Engineer: The target is urease from Sphingomonadales, with this sequence: MILTALLLMQASAQAAQPQVDCENAMTQMDMNICAGREYQAADRELNAVWKKASQRAKSVDKDVGDGTQHRELLAAQRAWLTFRDAQCSFEANQYRGGSIMPLIRSTCLTALTEARTKQLREYLEFPG

The starting minibinder has this sequence: MDEQLKRIIARMSPAQQEKLLEPLSEEEIEMVYRVAKLFADGVRAGESLDDIIEGLSPEALEDFKAIMKNETKRRLFYYLLRGVLRE

Co-folded model of the target and the binder:
Amino acid sequence: MILTALLLMQASAQAAQPQVDCENAMTQMDMNICAGREYQAADRELNAVWKKASQRAKSVDKDVGDGTQHRELLAAQRAWLTFRDAQCSFEANQYRGGSIMPLIRSTCLTALTEARTKQLREYLEFPG
Amino acid sequence: MDEQLKRIIARMSPAQQEKLLEPLSEEEIEMVYRVAKLFADGVRAGESLDDIIEGLSPEALEDFKAIMKNETKRRLFYYLLRGVLRE
């Protein structure tokens, strides 16, 4: 009962917070939130392109009958996700305790995520 | 163009250059870089981002406001700030 009420109150408070206007991001908190939104947008685009890449790999495997291309593509994606998160944590922690730490993490994540999305688009353009 | 800025730009992918540089004039790119350097200097001196913003000259503050108001300039600012700090 008390635990459930606390969770509902926390969710309501977060939902009621003013939306940050990224065209007027004039505080460290606003900058960090807006950089985080850029990462969220990059991550959504990656996920959309990943669904297409995964579907193509499955289609190739259905024609061949052995599951290899999807299995290898998925393994590469999982290794890349682990690398992305670890690399950006390492970079951000060089500023541990500073207000810039979340900004560096988000900017790093955006850069690596956009680069991976490009790689997956290149796979989708491969005629084979 | 500043040699550091050239090095940071050289590390950008063609897709990043198309998205972040091609919409902007060289003068605009250099302005974003100058503000990013002011922030990087403050970060290296141990200042918080809020303290850095509060300490900007009136001219730098107007440039920073213009950067944040424009999505391309804002994204370039984040990229260049990270780039300068990695040097």

Analyst: Every verdict on binding here is a prediction drawn from a modeled interface, so structures and outcomes alike are computed rather than measured.

Engineer: The first round puts glutamate in place of the binder's Arg74, in helix 6. How does it fare?

Analyst: It is predicted to be tolerated, leaving the design about level. Arg74 rests against target Cys22 and hydrogen-bonds to its backbone, whereas glutamate only grazes target Cys22, Ala25 and Cys34. That hydrogen bond therefore seems dispensable here. The template, meaning the best design so far and the basis for each new mutation, keeps Arg74.

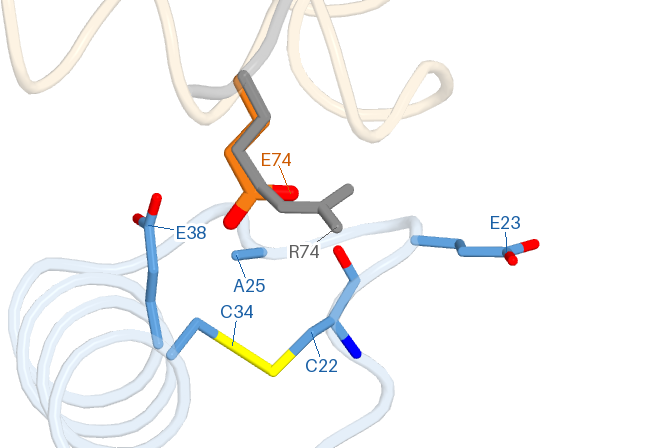
Glutamate in place of binder Arg74, with the old side chain gray, the new one orange, and target Cys22, Glu23, Ala25, Cys34 and Glu38 blue. These views use one predicted model apiece and draw its polar contacts as dashes; the discussion ignores those that don't recur across predictions.

Engineer: What about alanine in place of Arg86, also in the binder's helix 6?

Analyst: That is predicted to be strongly advantageous, and Ala86 enters the template. Arginine only brushes target Glu91, and alanine has no lasting contact. Elsewhere, binder Pro14 settles against target Lys118, while binder Gln16 meets target Ala111 and hydrogen-bonds to Glu114. Some contacts with target Met31, Tyr95 and Ser99 are lost. Removing the long side chain may let helix 2 seat better, though the local contacts do not explain the gain.

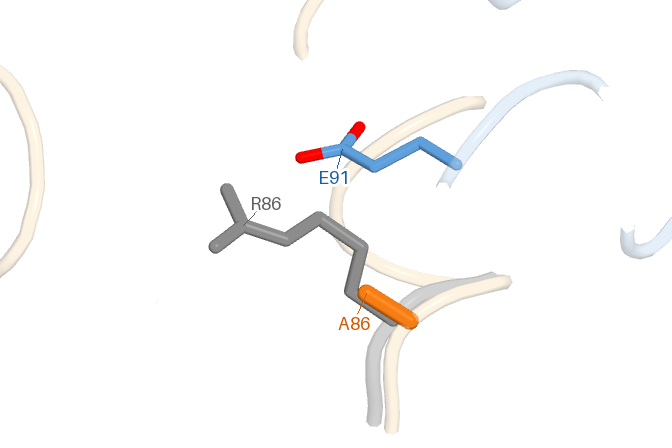
Alanine in place of binder Arg86, shown with target Glu91.

Engineer: And glutamate in place of Met68, in the binder's helix 5?

Analyst: This mutation is predicted to be severely damaging, so Met68 stays. Methionine lightly touches the target loop at Cys22, Glu23, Ala25 and Met26. The variant cannot be placed reliably on the target, so its contacts are unknown. A negative charge near target Glu23, together with the loss of a flexible nonpolar chain, is one possible cause.

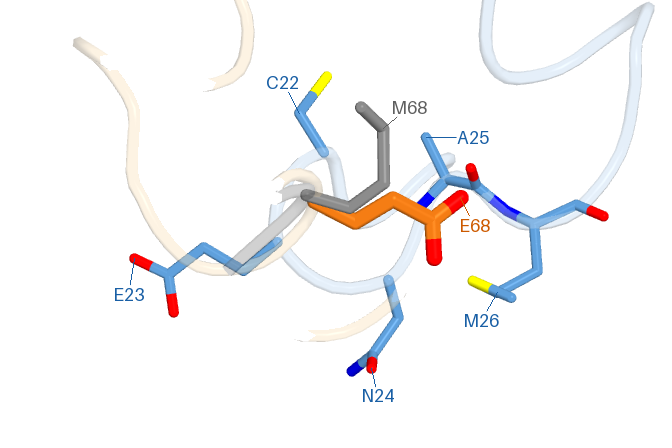
Glutamate in place of binder Met68, overlaid on the earlier design's pose beside target Cys22 through Met26.

Engineer: What does leucine in place of Gln16 do in the binder's helix 2?

Analyst: It is predicted to be severely damaging. Glutamine lies against target Ala111 and hydrogen-bonds to Glu114, while leucine cannot form that bond and hardly reaches Glu114. Binder Pro14 and Lys19 also lose their packing against the target, suggesting that the glutamine helps hold this helix in position. The template retains Gln16.

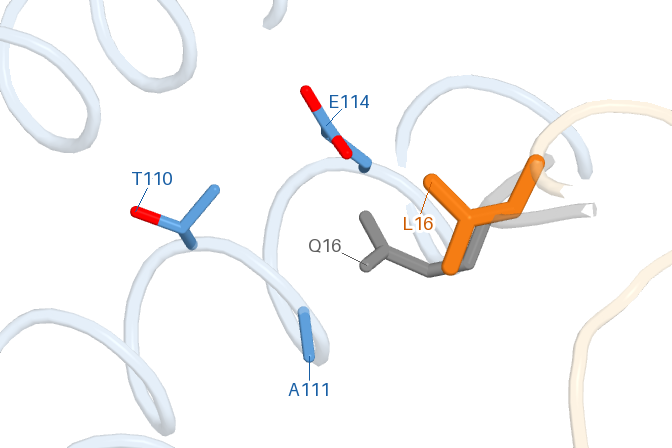
Leucine in place of binder Gln16, with target Thr110, Ala111 and Glu114.

Engineer: How about phenylalanine in place of Tyr78, in the binder's helix 6?

Analyst: Phenylalanine is predicted to be advantageous and is carried forward. Tyrosine sits against target Met31, Ala35, Leu103 and Thr107, with a hydrogen bond to the Met31 backbone. Phenylalanine gives up that bond and the Thr107 contact but keeps the rest. The patch is mostly nonpolar, so the bond may not repay the cost of stripping water from the hydroxyl.

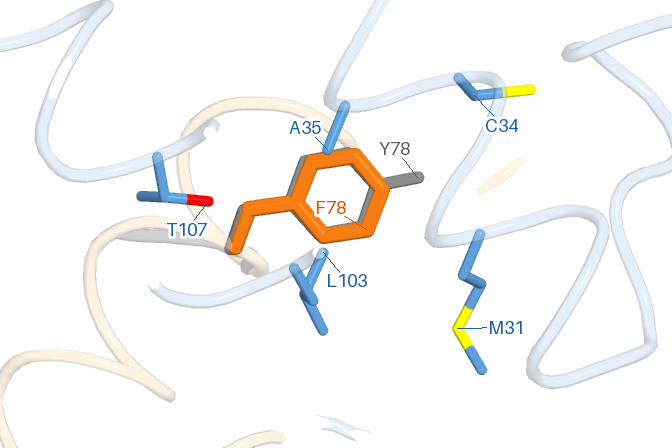
Phenylalanine in place of binder Tyr78, among target Met31, Cys34, Ala35, Leu103 and Thr107.

Engineer: What happens with isoleucine in place of the binder's Gln16?

Analyst: The mutation is predicted to be severely damaging, and Gln16 remains. Isoleucine does lean on target Glu114, but glutamine's hydrogen bond to it and contact with Ala111 are gone. Binder Glu18 also loses its salt bridge to target Lys118. Nonpolar contact appears to be a poor substitute for a hydrogen bond to this carboxylate.

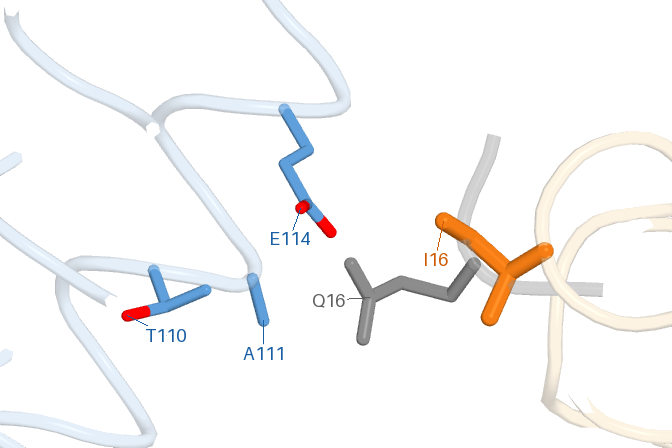
Isoleucine in place of binder Gln16, beside target Thr110, Ala111 and Glu114.

Engineer: This round puts glutamine in place of Ala15, in the binder's helix 2. What is the outcome?

Analyst: It is predicted to be severely damaging. Alanine fits against target Glu114 and Lys118, while glutamine keeps only Lys118. Next door, binder Pro14 loses target Lys118, and binder Gln16 loses its hold on target Ala111 and Glu114. A longer side chain probably prevents the helices from approaching closely. The template keeps Ala15.

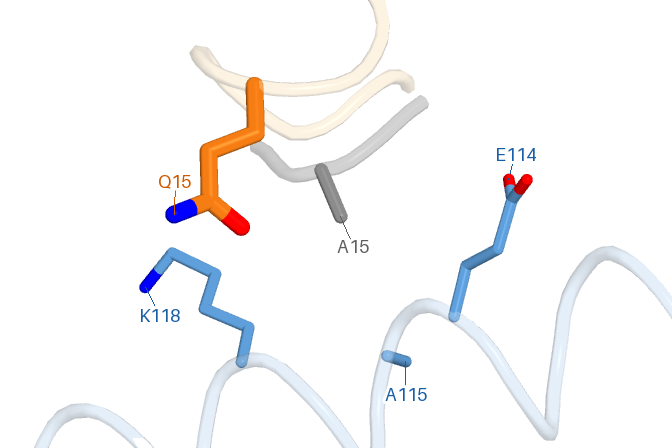
Glutamine in place of binder Ala15, with target Glu114, Ala115 and Lys118.

Engineer: And glutamate in place of that same Ala15?

Analyst: Glutamate is predicted to be damaging and is not kept. It touches target Lys118 but lacks alanine's contact with Glu114, and binder Glu18 loses its salt bridge to that lysine. Repulsion from target Glu114 could contribute, but neutral glutamine fares even worse, so size is the likelier shared problem.

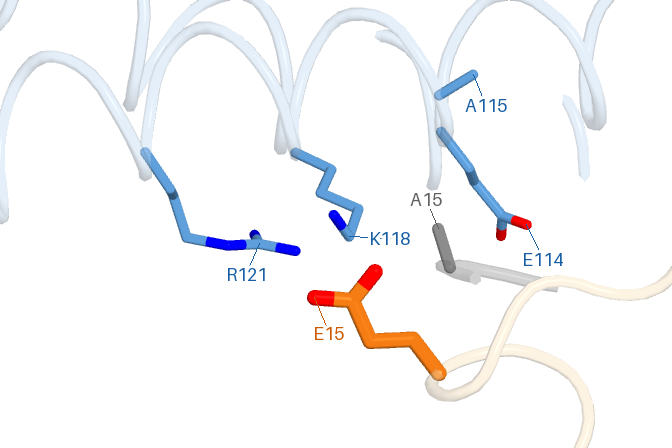
Glutamate in place of binder Ala15, with target Glu114, Ala115, Lys118 and Arg121.

Engineer: How does tyrosine in place of Phe64 fare, in the binder's helix 5?

Analyst: That is predicted to be damaging, so Phe64 stays. Phenylalanine nestles against target Met26 and Met31. Tyrosine keeps Met26 and adds a hydrogen bond to the target's Ala25 backbone, but loses Met31. Satisfying the hydroxyl may draw the ring away from nonpolar packing that is worth more than the new bond.

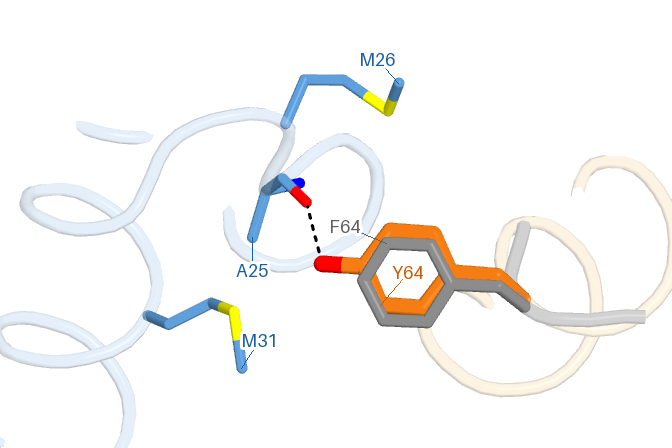
Tyrosine in place of binder Phe64, near target Ala25, Met26 and Met31.

Engineer: What about asparagine in place of Ser13, in the binder loop before helix 2?

Analyst: It is predicted to be tolerated, with no clear change, and the template keeps serine. Ser13 only skims target Ala115. Asparagine makes fuller contact there and hydrogen-bonds to the backbone of target Ala111, while binder Tyr79 loses its contact with Ala111. The gains and the loss may roughly cancel.

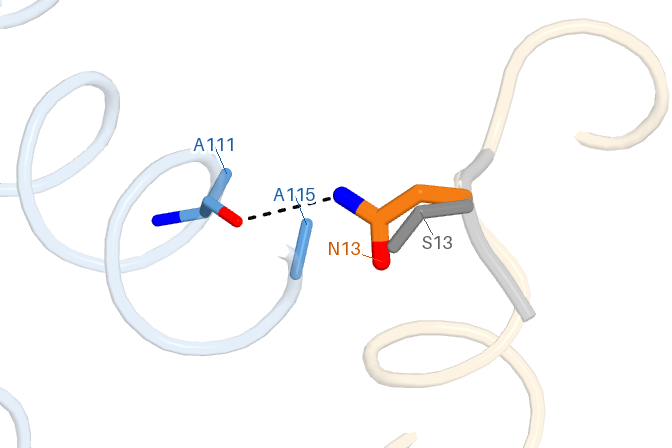
Asparagine in place of binder Ser13, with target Ala111 and Ala115.

Engineer: What comes of aspartate in place of the binder's Ala15?

Analyst: Aspartate is predicted to be damaging. Alanine's snug fit against target Glu114 and Lys118 dwindles to a faint touch on Lys118. The hydrogen bond from binder Gln16 and the salt bridge from binder Glu18 disappear too. Even this shorter side chain seems too much for the space, and Ala15 stays.

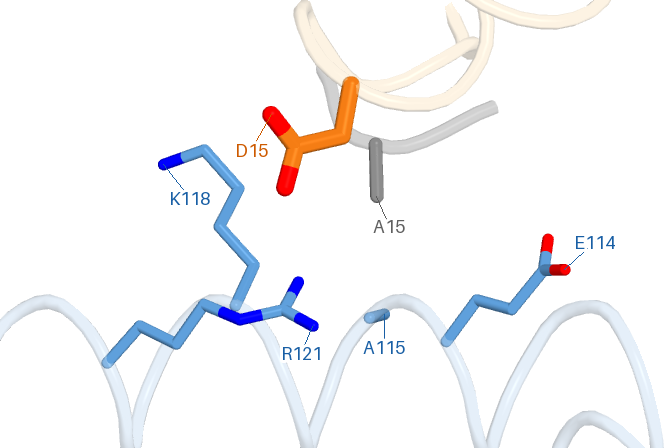
Aspartate in place of binder Ala15, beside target Glu114, Ala115, Lys118 and Arg121.

Engineer: And alanine in place of the binder's Met68?

Analyst: This is predicted to be damaging and is not carried forward. In the current template, Met68 lies against target Met31. Alanine loses that contact and only grazes the target loop from Cys22 to Met26. Since an uncharged replacement also does harm, methionine's nonpolar reach probably matters in itself.

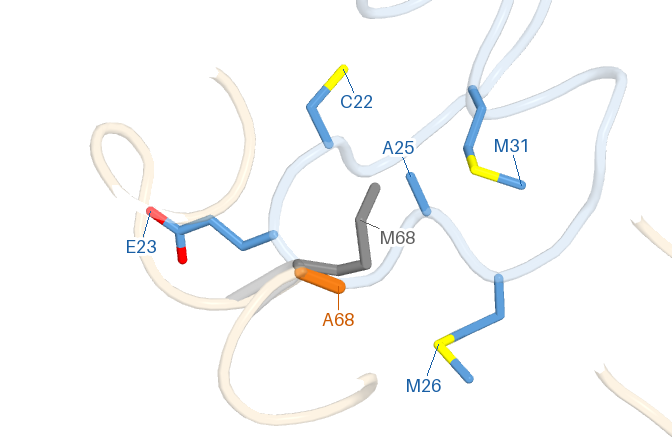
Alanine in place of binder Met68, with target Cys22, Glu23, Ala25, Met26 and Met31.

Engineer: How does the binder respond to glutamate in place of Gln16?

Analyst: The swap is predicted to be damaging, leaving Gln16 in the template. Glutamate has nearly the same shape, yet it loses the hydrogen bond to target Glu114 and scarcely meets Ala111. An amide can donate a hydrogen bond to a carboxylate, whereas another carboxylate cannot and repels it. The donor thus appears to be what counts.

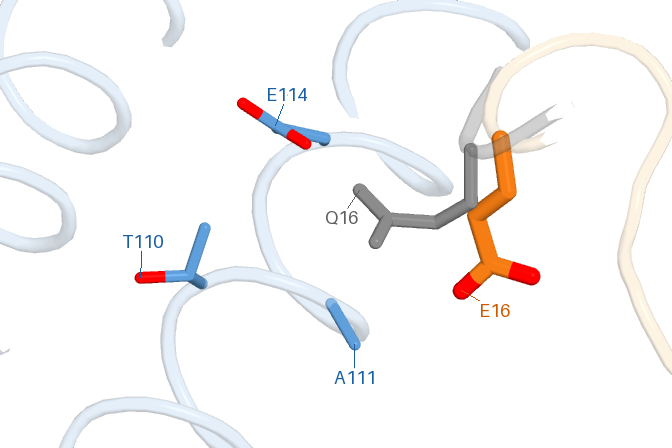
Glutamate in place of binder Gln16, near target Thr110, Ala111 and Glu114.

Engineer: What about lysine in place of Leu85, in the binder's helix 6?

Analyst: Lysine is predicted to be tolerated, with about the same result, so Leu85 is retained. Leucine rests on target Tyr95, while lysine finds no stable partner. Salt bridges from binder Lys19 to target Glu114 and from binder Arg74 to target Glu38 also drop out. These contacts apparently contribute little on balance.

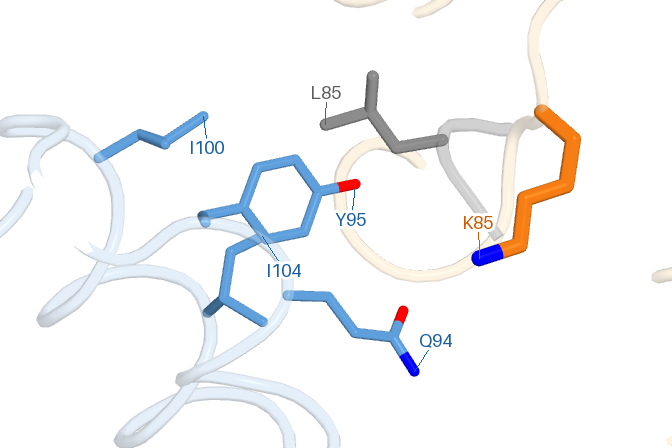
Lysine in place of binder Leu85, with target Gln94, Tyr95, Ile100 and Ile104.

Engineer: This round puts isoleucine in place of the binder's Phe78. What follows?

Analyst: It is predicted to be damaging, and Phe78 stays. The ring spans Met31 and Ala35 on one target helix and Leu103 on another. Isoleucine contacts Leu103 and Thr107, so it engages only the second helix. Being nonpolar seems insufficient here without the reach to bridge both.

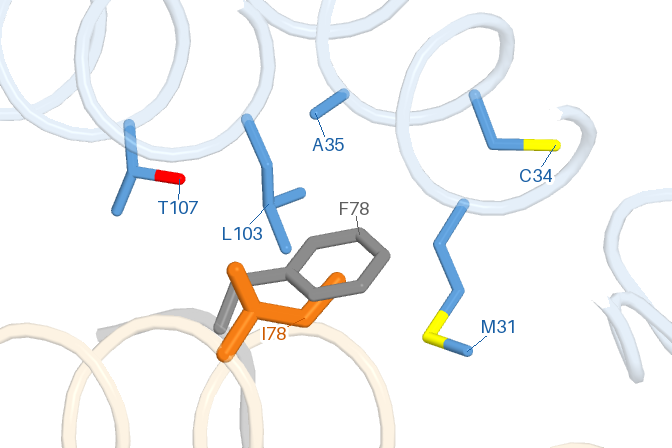
Isoleucine in place of binder Phe78, among target Met31, Cys34, Ala35, Leu103 and Thr107.

Engineer: And tyrosine in place of Leu61, in the binder's helix 5?

Analyst: That mutation is predicted to be tolerated, making no real difference. Leucine hardly reaches target Met26, whereas tyrosine lies against it, as binder Met68 now does too. Other binder residues already cover that methionine, which may explain why extra contact brings no benefit. The template keeps Leu61.

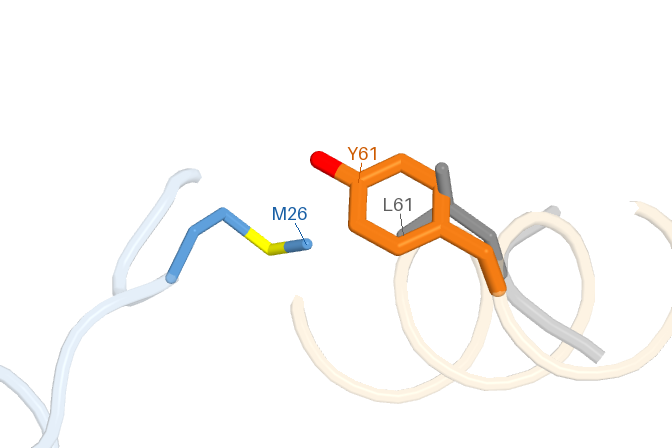
Tyrosine in place of binder Leu61, next to target Met26.

Engineer: What does glutamine in place of Tyr79 do, in the binder's helix 6?

Analyst: It is predicted to be advantageous, and Gln79 joins the template. Tyrosine leans on target Ala111. Glutamine instead sits against target Thr107 and hydrogen-bonds to its backbone. A slimmer, flexible donor seems to suit this stretch of helix better than a bulky ring.

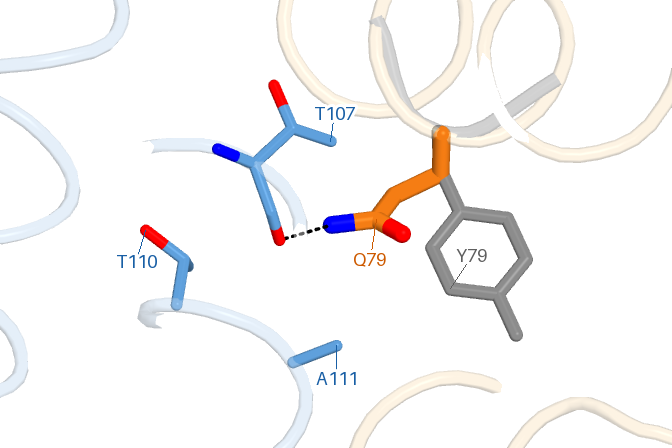
Glutamine in place of binder Tyr79, with target Thr107, Thr110 and Ala111.

Engineer: How about tryptophan in place of Arg75, on the same binder helix?

Analyst: Tryptophan is predicted to be damaging, so Arg75 remains. Arginine lies along target Glu38 and forms salt bridges with both Glu38 and Glu114. Tryptophan still touches Glu38 and hydrogen-bonds to Glu114, but the salt bridges vanish, as does binder Gln16's bond to Glu114. This acidic spot probably needs a positive charge.

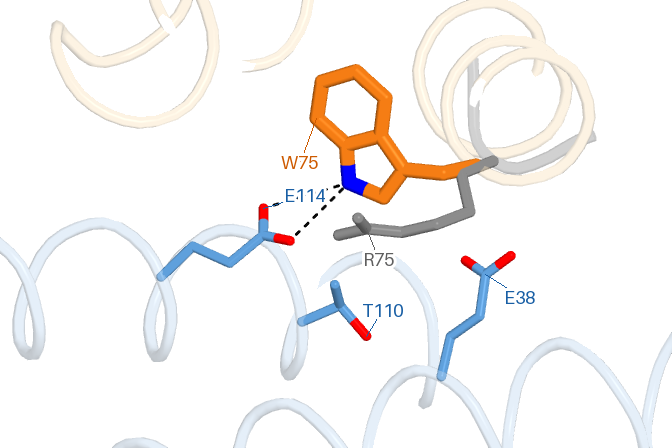
Tryptophan in place of binder Arg75, with target Glu38, Thr110 and Glu114.

Engineer: And tryptophan in place of the binder's Gln16?

Analyst: It is predicted to be damaging, and the template is unchanged. Glutamine's contact with target Ala111 and hydrogen bond to Glu114 give way to no persistent contact at all. Tryptophan has a donor of its own, but its large, rigid ring presumably cannot put it where glutamine does.

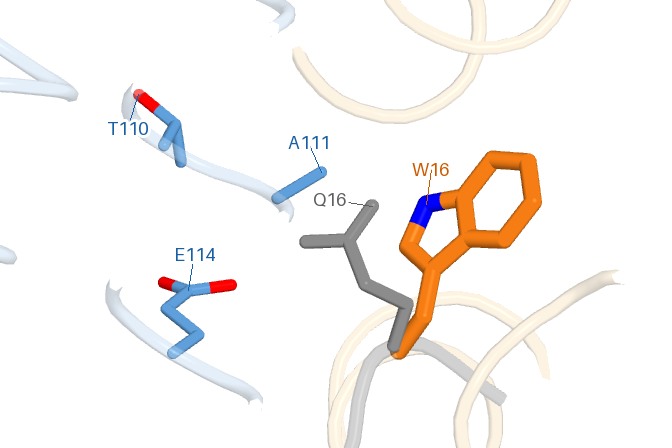
Tryptophan in place of binder Gln16, shown with target Thr110, Ala111 and Glu114.

Engineer: Which design comes out best overall?

Analyst: The best has phenylalanine in place of Tyr78, glutamine in place of Tyr79 and alanine in place of Arg86. It is predicted to be far better than the start, and its interface is modeled with confidence. Its sequence is: MDEQLKRIIARMSPAQQEKLLEPLSEEEIEMVYRVAKLFADGVRAGESLDDIIEGLSPEALEDFKAIMKNETKRRLFFQLLRGVLAE

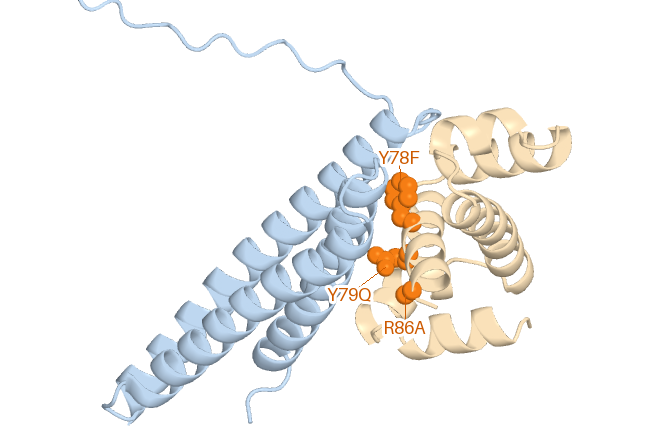
The whole final complex, with the target pale blue, the binder pale orange, and side chains that differ from the start as orange spheres.

Engineer: So what does this target want from a binder?

Analyst: The predictions favor a nonpolar center around target Met26, Met31, Ala35 and Leu103, served by binder Phe64, Met68 and Phe78. Plain aromatic rings do better than tyrosine at 64 and 78, even though tyrosine makes hydrogen bonds there, and smaller side chains at 68 or 78 lose reach.

Around that center, they favor a positive charge at binder position 75 between target Glu38 and Glu114, and glutamines at 16 and 79 for hydrogen bonds to target Glu114 and the Thr107 backbone. Binder Leu49 against target Met31 and Ile100, and binder Arg82 paired with target Glu91, also belong to the modeled interface, though no round tests them.

Alanine is favored at binder positions 15 and 86, while 13, 61, 74 and 85 each tolerate the one replacement tried. The predictions argue against added bulk at 15, nonpolar or bulky side chains at 16, and acidic ones at 15, 16 or 68.